Designing a nanobody against an iron-sulfur cluster assembly protein

The target was an iron-sulfur cluster assembly protein: MEGESKTADGLTTAKVYAKLREIHDPEIGAPITEIKLIDQVDIKDGVVAVKFHLTIPFCPPFFAVKIATDIVDAVSTLDGVKSVSLEVSNHYLADKLNKLFAARKSRDVTSNSLPVAHA

The starting nanobody, numbered sequentially along its chain, was: QVQLQESGGGLVQAGGSLRLSCAASGIISSNDLLAWYRQTPGKQRERIAIILGNGYTYYVDSVKGRFTISRDDAKNTMYLQMNSLIPEDTAVYYCNLRRYTPGGMLEFWGRGTQVTVSS

The two are predicted to dock like this:
């Protein structure tokens, strides 16, 4: 059923976290891993699921979209990644943002960029 | 509205220490982003330290390991402990508070306090 590794070879949570360290919070400027925004990383059948939260719940939603876009772009460079699934929490618009992230995944298999949120 | 007032600046010999304080006239919320900035003559003001409501801190490389930011939200005060000072630390130091609401971002600055490090 499930193995110790969720992929054939080379793709591990350690490698995903290494890529996530390259991403900086657009407000704070610090690596998102250093300020502990990443809550969970799971890998199953080439799907990398990343859950993250914001520390400032009322920040502009564009900051969450920027972080999400950067996560998808960075993680998609790893061998063995078929898609990236995102979930954000601790934001006053989290439900709308998560619907946006889910819709982008289902509609645009040829692009690694998330669409720009519309007001 | 929040008014910020720095204290603790002055003249210090290289290798010495100073502790800056920043008193707020109003309530500091755990969702407020608190920071110290400094500005040297002829250069742009730079943010050197940030502290989040959950206690996480981030520093620029030039001060990491020598400076420590802290906050005491119950006393509406933040601090910057500055150790192992060097002449390049000579600057005007400003405290800063950013407050996010669904209606936008509010930002408050102190008037600044001079720190002079002699060789």
């Amino acid at each position: 059923m499930e193995g110790e590794s969720k992929t054939a070879d080379g793709l591990t949570t350690a490698k995903v976290y290494a890529k996530l360290r390259e991403i900086h919070d657009p407000e704070i400027g610090a690596p998102i891993t250093e300020i502990k925004l990443i809550d969970q990383v799971d890998i199953k059948d080439g799907v990398v699921a990343v859950k993250f939260h914001l520390t400032i719940p009322f920040c502009p939603p564009f900051f969450a979209v920027k972080i999400a876009t950067d996560i998808v772009d960075a993680v998609s460079t790893l061998d063995g990644v078929k898609s990236v699934s995102l979930e954000v929490s601790n934001h006053y618009l989290a439900d709308k943002l998560n619907k946006l992230f889910a819709a982008r995944k289902s509609r645009d298999v040829t692009s690694n960029s998330l669409p720009v949120a519309h007001a | 509205q929040v008014q910020l007032q720095e204290s603790g600046g002055g003249l210090v010999q290289a290798g010495g220490s100073l502790r800056l304080s920043c008193a707020a006239s109003g309530i500091i919320s755990s969702n407020d982003l608190l920071a110290w900035y400094r500005q040297t003559p002829g250069k742009q003001r730079e943010r050197i330290a940030i502290i989040l409501g959950n206690g996480y801190t981030y520093y620029v490389d030039s001060v990491k390991g020598r400076f420590t930011i802290s906050r005491d939200d119950a006393k509406n005060t933040m601090y910057l402990q500055m150790n192992s000072l060097i002449p390049e630390d000579t600057a005007v130091y400003y405290c800063n508070l950013r407050r996010y609401t669904p209606g936008g971002m509010l930002e408050f600055w102190g008037r600044g306090t001079q720190v002079t490090v002699s060789s």

Every structure and binding effect described here was a computational prediction, not a measurement.

The first step substituted I to V at position 50 and L to K at 52 in CDR2, and T to R at 101 in CDR3. Scoring placed the variant's predicted binding below that of the starting design. Originally, I50 and L52 both packed against the target's I28, L52 also met its T55, and T101 grazed its F58. The variant had no reliable pose, so the cause could not be located.

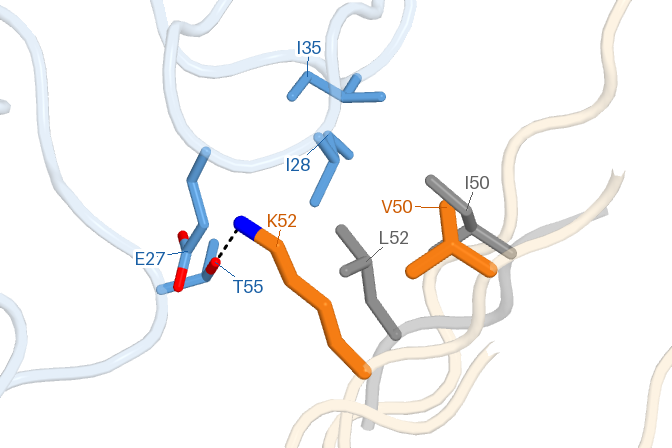
L to K at 52 and I to V at 50 near target E27, I28, I35 and T55, with old side chains gray, new ones orange and target residues blue. Dashes in these pictures mark polar contacts in a single prediction; only those that persist from model to model count as bonds in the text.

The second step introduced Y to M at position 58 in CDR2 and R to H at 98 in CDR3. Together they impaired predicted binding. M58 lay against target I28, G29 and A30 instead of A30, P31 and E34, and binder Y56 lost target K36. The salt bridge from R98 to target E27 became a hydrogen bond. Histidine is mostly uncharged, so losing that charge pair was a plausible cause, though not an isolated one.

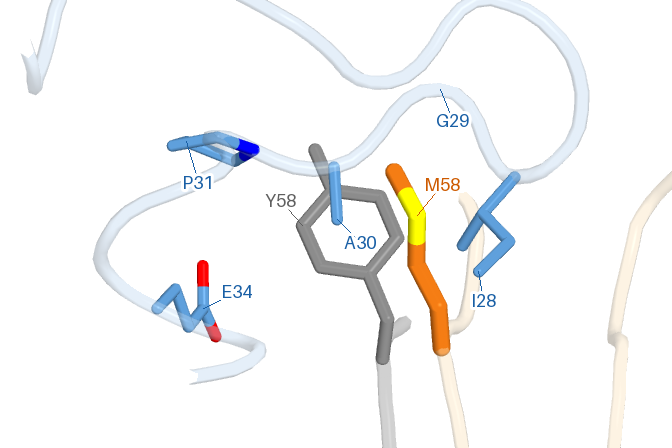
Y to M at 58, with target I28, G29, A30, P31 and E34.

Next came G to E at position 104 in CDR3, and modelled binding held about steady. Neither residue made a lasting contact with the target, which probably explained the tolerance.

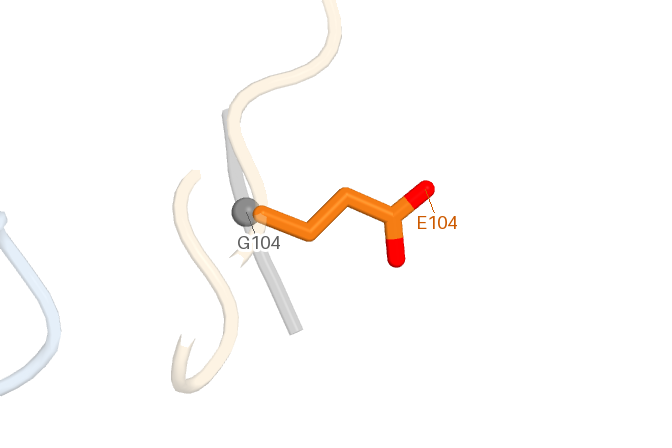
G to E at 104, with no target residue near enough to draw.

The binder with L to F at position 52 and Y to F at 100 was predicted to underperform the current lead badly. Y100, in CDR3, had hydrogen-bonded to target E27 and packed against E27, I56, F58, C59 and P60. Phenylalanine kept the ring but lacked the hydroxyl, and it also added bulk at 52. Either might have mattered, and no dependable complex emerged to distinguish them.

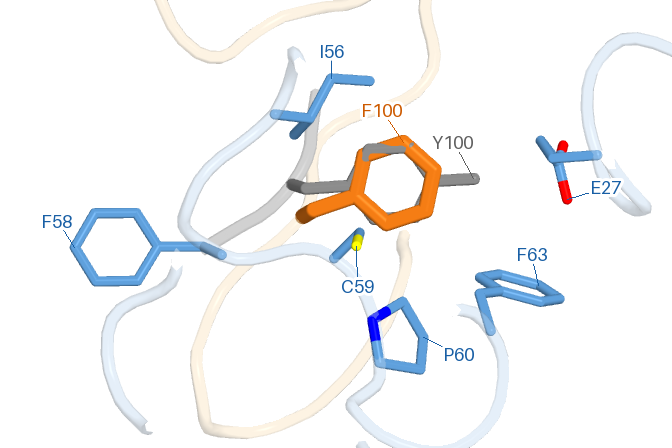
Y to F at 100, with target E27, I56, F58, C59, P60 and F63.

With L to K at position 52 alone, computed affinity came out far behind the current lead. A charged side chain replaced the leucine lying against target I28 and T55. The variant could not be placed with confidence, so the reason remained open, but this substitution sufficed to disrupt the starting design.

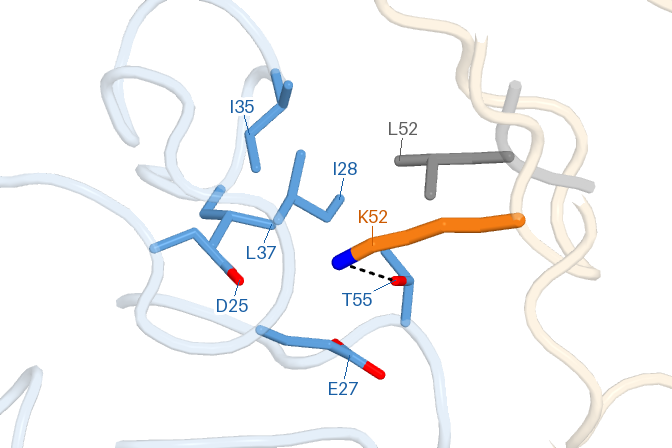
L to K at 52, with target D25, E27, I28, I35, L37 and T55.

The complex bearing only I to V at position 50 was predicted to be about as tight as the current lead's. Valine, one carbon smaller, only brushed target I28, while L33 in the binder's CDR1 gained contact with it, perhaps compensating.

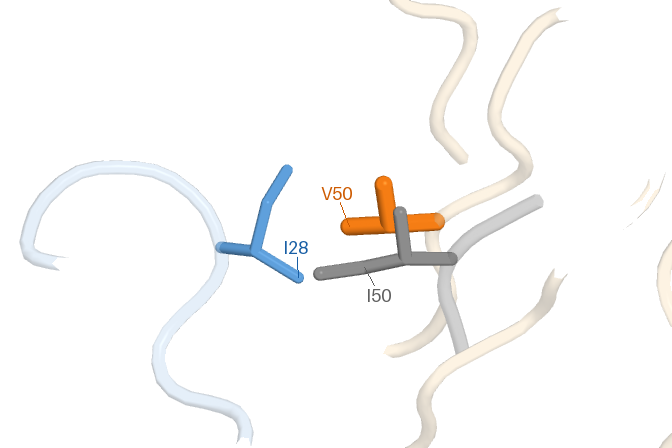
I to V at 50, beside target I28.

Scoring of N to R at position 31 in CDR1, with Y to F at 100, put predicted binding far below the current lead. N31 had lightly touched target I56 and P57, and the variant gave no trustworthy pose. This second setback with F100 suggested that the tyrosine hydroxyl mattered, although the substitution was never made alone.

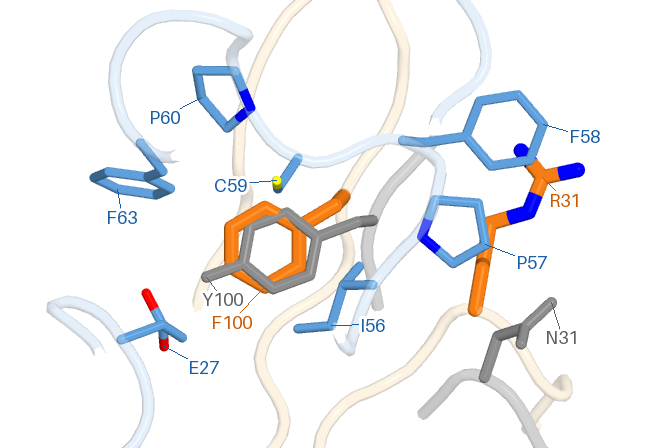
Y to F at 100 and N to R at 31, with target E27, I56, P57, F58, C59 and P60.

When introduced into CDR2, N to E at position 54 and Y to F at 56 sharply impaired predicted binding. N54 had skimmed target T55, and Y56 had rested on target I35 and K36. Without a credible model of the complex, the added charge and the missing hydroxyl could not be told apart.

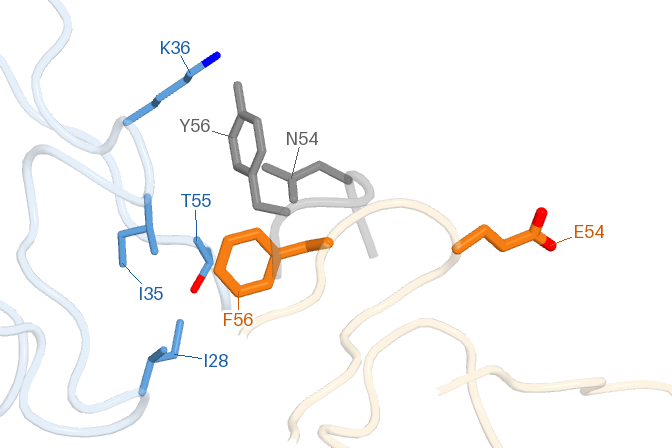
Y to F at 56 and N to E at 54, with target I28, I35, K36 and T55.

The next step tried L to F at position 33, Y to G at 100 and P to N at 102, and modelled binding dropped steeply. L33 had packed on target E27, and P102 on target F58 and Y92. No pose was convincing. Removing the entire Y100 side chain, with its many contacts, was the obvious suspect, but all three substitutions altered the interface.

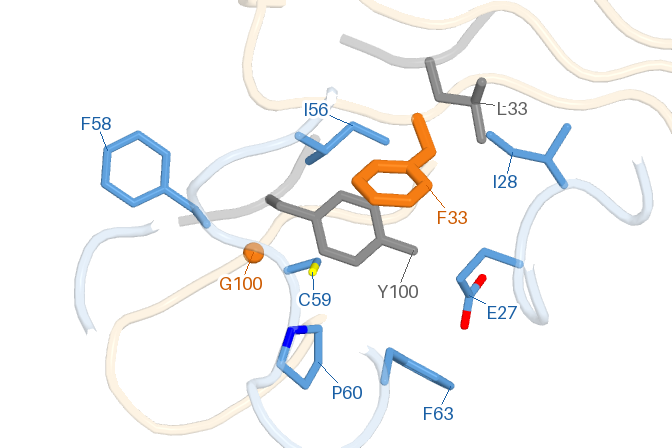
Y to G at 100 and L to F at 33, with target E27, I28, I56, F58, C59 and P60.

The binder with Y to A at position 56, Y to N at 58 and T to R at 101 was predicted to outbind the current lead. A56 kept target I35 but released K36. N58 gave up target P31 and E34, kept A30, and hydrogen-bonded to the backbone of I28 and G29. R101 still only grazed target F58, while binder L33 gained target I56. A short amide suits exposed loop backbone, so N58 offered a likely explanation, though the credit belonged to the set. All three were carried forward.

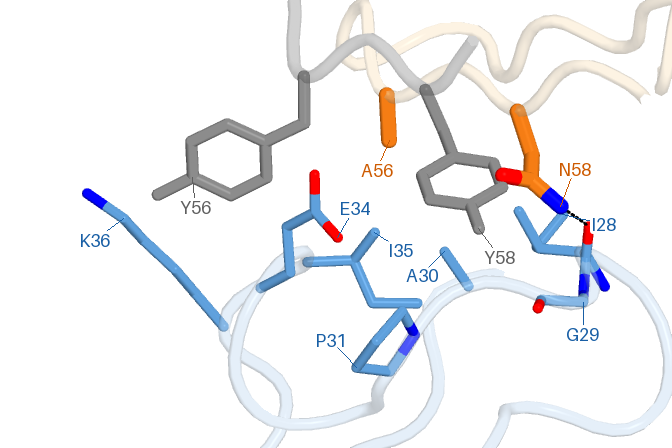
Y to N at 58 and Y to A at 56, with target I28, G29, A30, P31, E34, I35 and K36.

With L to M at position 33 and R to E at 101, computed affinity came out behind the new lead. M33 retained target E27 and I56 but lacked leucine's contact with I28, and E101 remained marginal to target F58. Altered packing or the charge reversal might have been responsible.

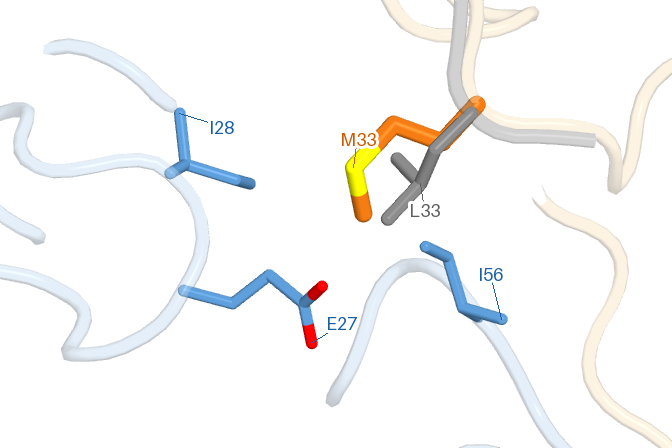
L to M at 33, with target E27, I28 and I56.

The complex bearing L to I at position 33, L to E at 52 and G to I at 103 was predicted to be much looser. Both leucines had packed on target I28, and G103 had just reached target Y92. The variant's placement was uncertain, but an acid at 52, near target D25 and E27, could have been repelled.

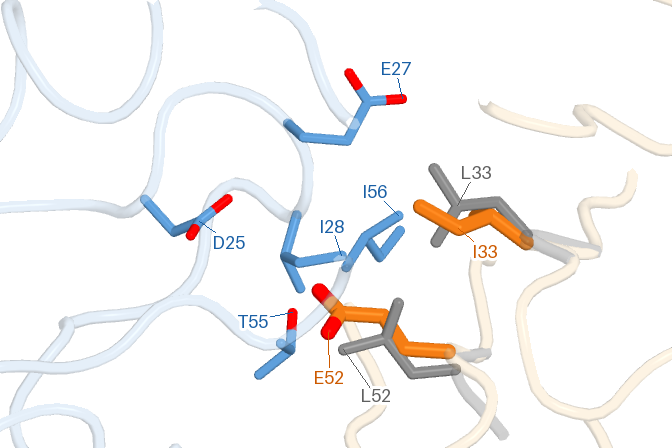
L to E at 52 and L to I at 33, laid onto the earlier pose, with target D25, E27, I28, T55 and I56.

Scoring of Y to K at position 100 placed predicted binding far below the current lead, and no reliable pose was found. Lysine could in principle pair with target E27, but it offered no ring to lie against target I56, F58, C59 and P60. Taken with the earlier variants, this suggested that both ring and hydroxyl were useful.

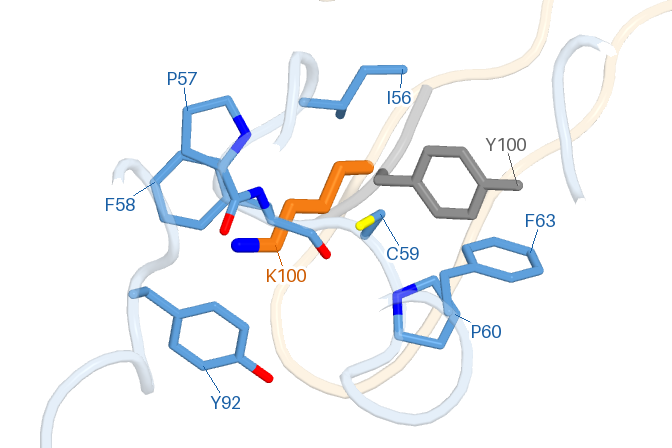
Y to K at 100, laid onto the earlier pose, with target I56, P57, F58, C59, P60, F63 and Y92.

Introducing R to M at position 101 and P to Y at 102 greatly impaired predicted binding. M101 still brushed target F58, and Y102 met target F58 and Y92 as proline had. Binder Y100, however, traded target F58 for F63. Proline's rigidity may have held CDR3 in shape, though these modest contact changes did not explain so large a loss.

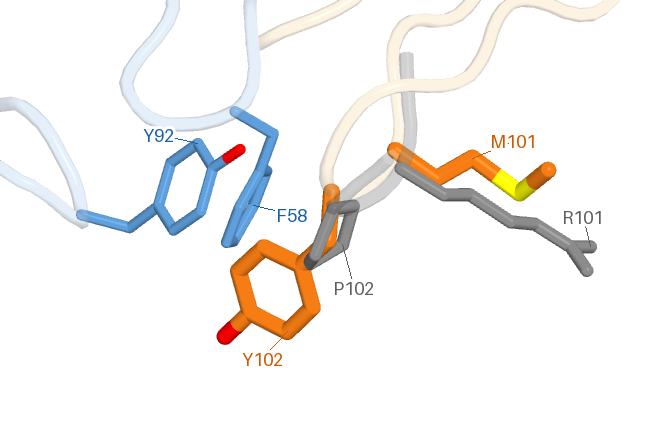
P to Y at 102 and R to M at 101, with target F58 and Y92.

The following step tried I to V at position 50 with G to E at 104, and modelled binding rose. V50 packed on target I28 as isoleucine had, and E104 formed no stable contact, so the contacts did not account for the gain. Each substitution had been about neutral in the starting design, but the pair now joined the current lead.

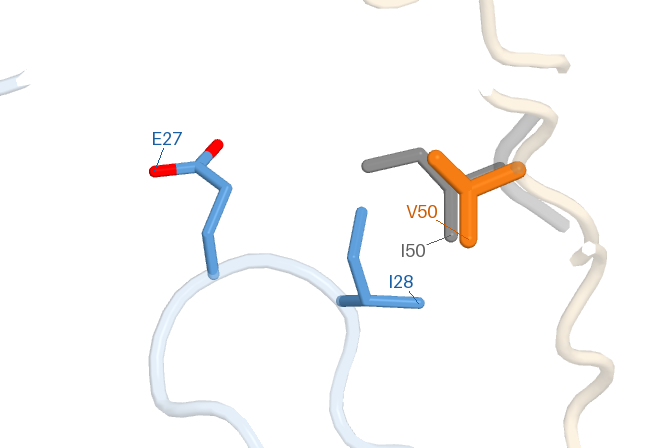
I to V at 50, with target E27 and I28.

The binder with L to K at position 52, revisited on this lead, roughly matched it in predicted binding. K52 stayed against target I28 and I56, hydrogen-bonded to T55 and formed a salt bridge with D25. Elsewhere, binder N58 gained packing on target I28, but L33 lost it, and framework R47 lost its hydrogen bond to that residue's backbone. Gains and losses apparently cancelled. The contrast with the fifth step showed how much an outcome could depend on the surrounding sequence. Leucine stayed.

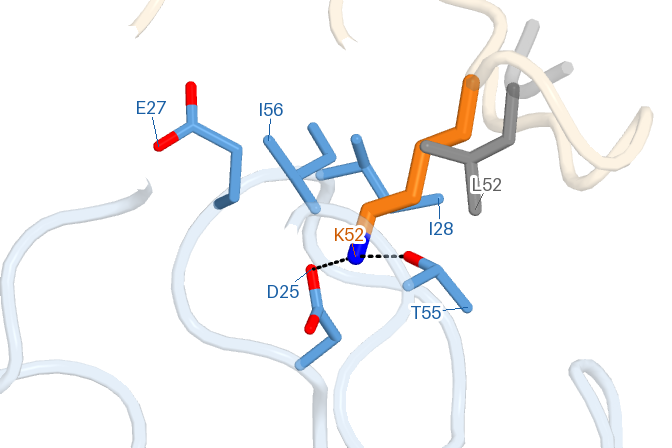
L to K at 52, with target D25, E27, I28, T55 and I56.

With L to A at position 52, computed affinity came out ahead of the current lead. Alanine touched only target T55, giving up I28 and I56, and binder L33 also lost target I28. In return, binder N54 packed on target T55, while N31 packed on target F58 and hydrogen-bonded to its backbone. The smaller side chain may have let CDR1 and CDR2 settle closer to that target loop. A52 was carried forward.

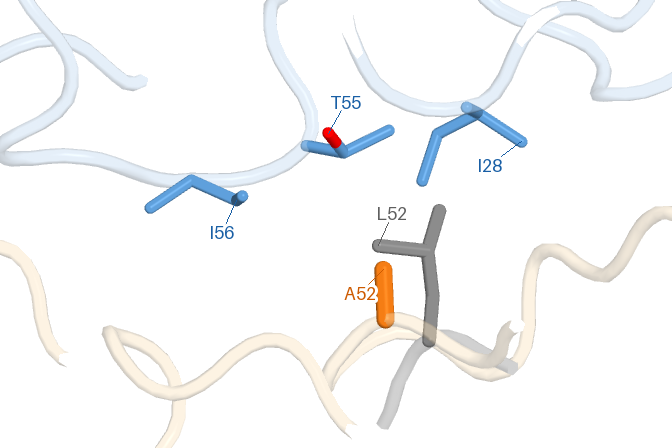
L to A at 52, with target I28, T55 and I56.

The complex bearing G to D at position 55 in CDR2 was predicted to be essentially no different in strength. Neither residue engaged the target steadily, and glycine was retained.

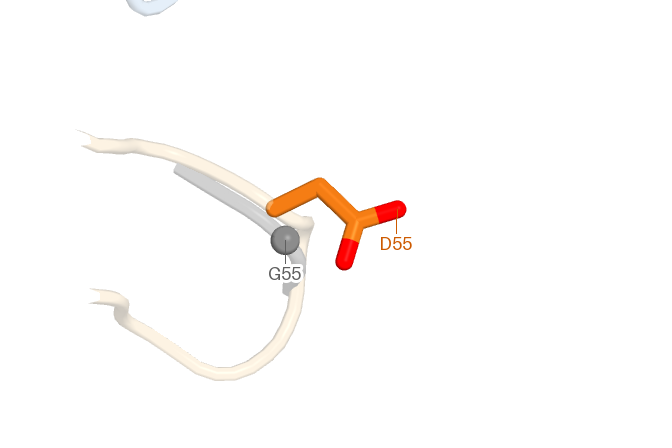
G to D at 55, with no target residue within drawing range.

Scoring of S to I at position 29 in CDR1 put predicted binding below the current lead. Neither side chain held a target contact, yet binder N31 lost both its packing and its backbone hydrogen bond with target F58. The bulkier residue probably acted indirectly, by reshaping CDR1.

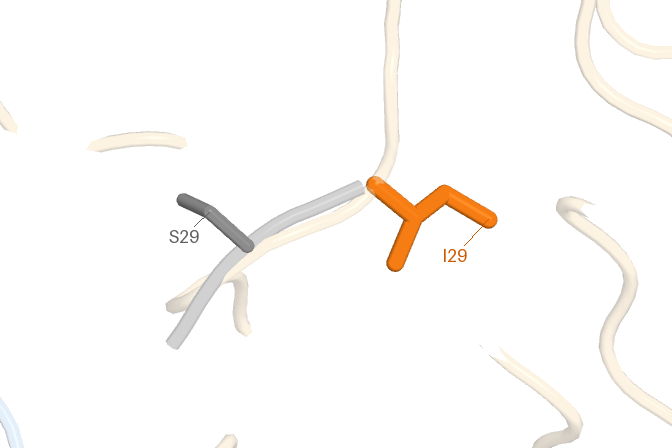
S to I at 29, with the old binder laid onto the new pose and no target residue close enough to draw.

The best design overall carried V50, A52, A56, N58, R101 and E104. It had a confidently modelled interface and was predicted to bind far better than the start: QVQLQESGGGLVQAGGSLRLSCAASGIISSNDLLAWYRQTPGKQRERIAVIAGNGATNYVDSVKGRFTISRDDAKNTMYLQMNSLIPEDTAVYYCNLRRYRPGEMLEFWGRGTQVTVSS

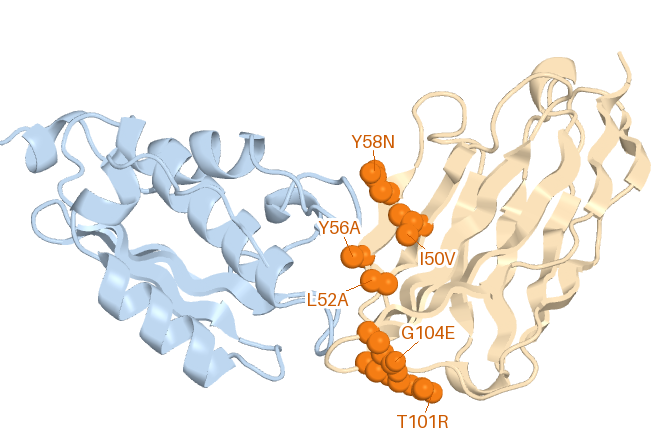
The final complex, with the target pale blue, the binder pale orange and the side chains that differ from the start as orange spheres.

The predictions favored a binder that gripped two target loops. On the loop from E27 to A30, they favored binder R98 pairing with the acidic E27, and R47 and N58 hydrogen-bonding to the backbone. Aliphatic binder residues completed this side, with L33 against target E27 and I56, and V50 against target I28. On the loop from T55 to P60, they favored a tyrosine at binder position 100, lying on the hydrophobic surface while hydrogen-bonding to target E27. Binder P102 met target F58 and Y92, and binder N31 reached the backbone of target F58. Alanine was preferred at binder position 52, beside target T55, and sufficed at 56, beside target I35.

The predictions argued against replacing binder Y100 or adding bulk at position 29. They also disfavored variants that altered L33, R98 or P102, or put an acid at 52 or 54, although those substitutions were only tested alongside others.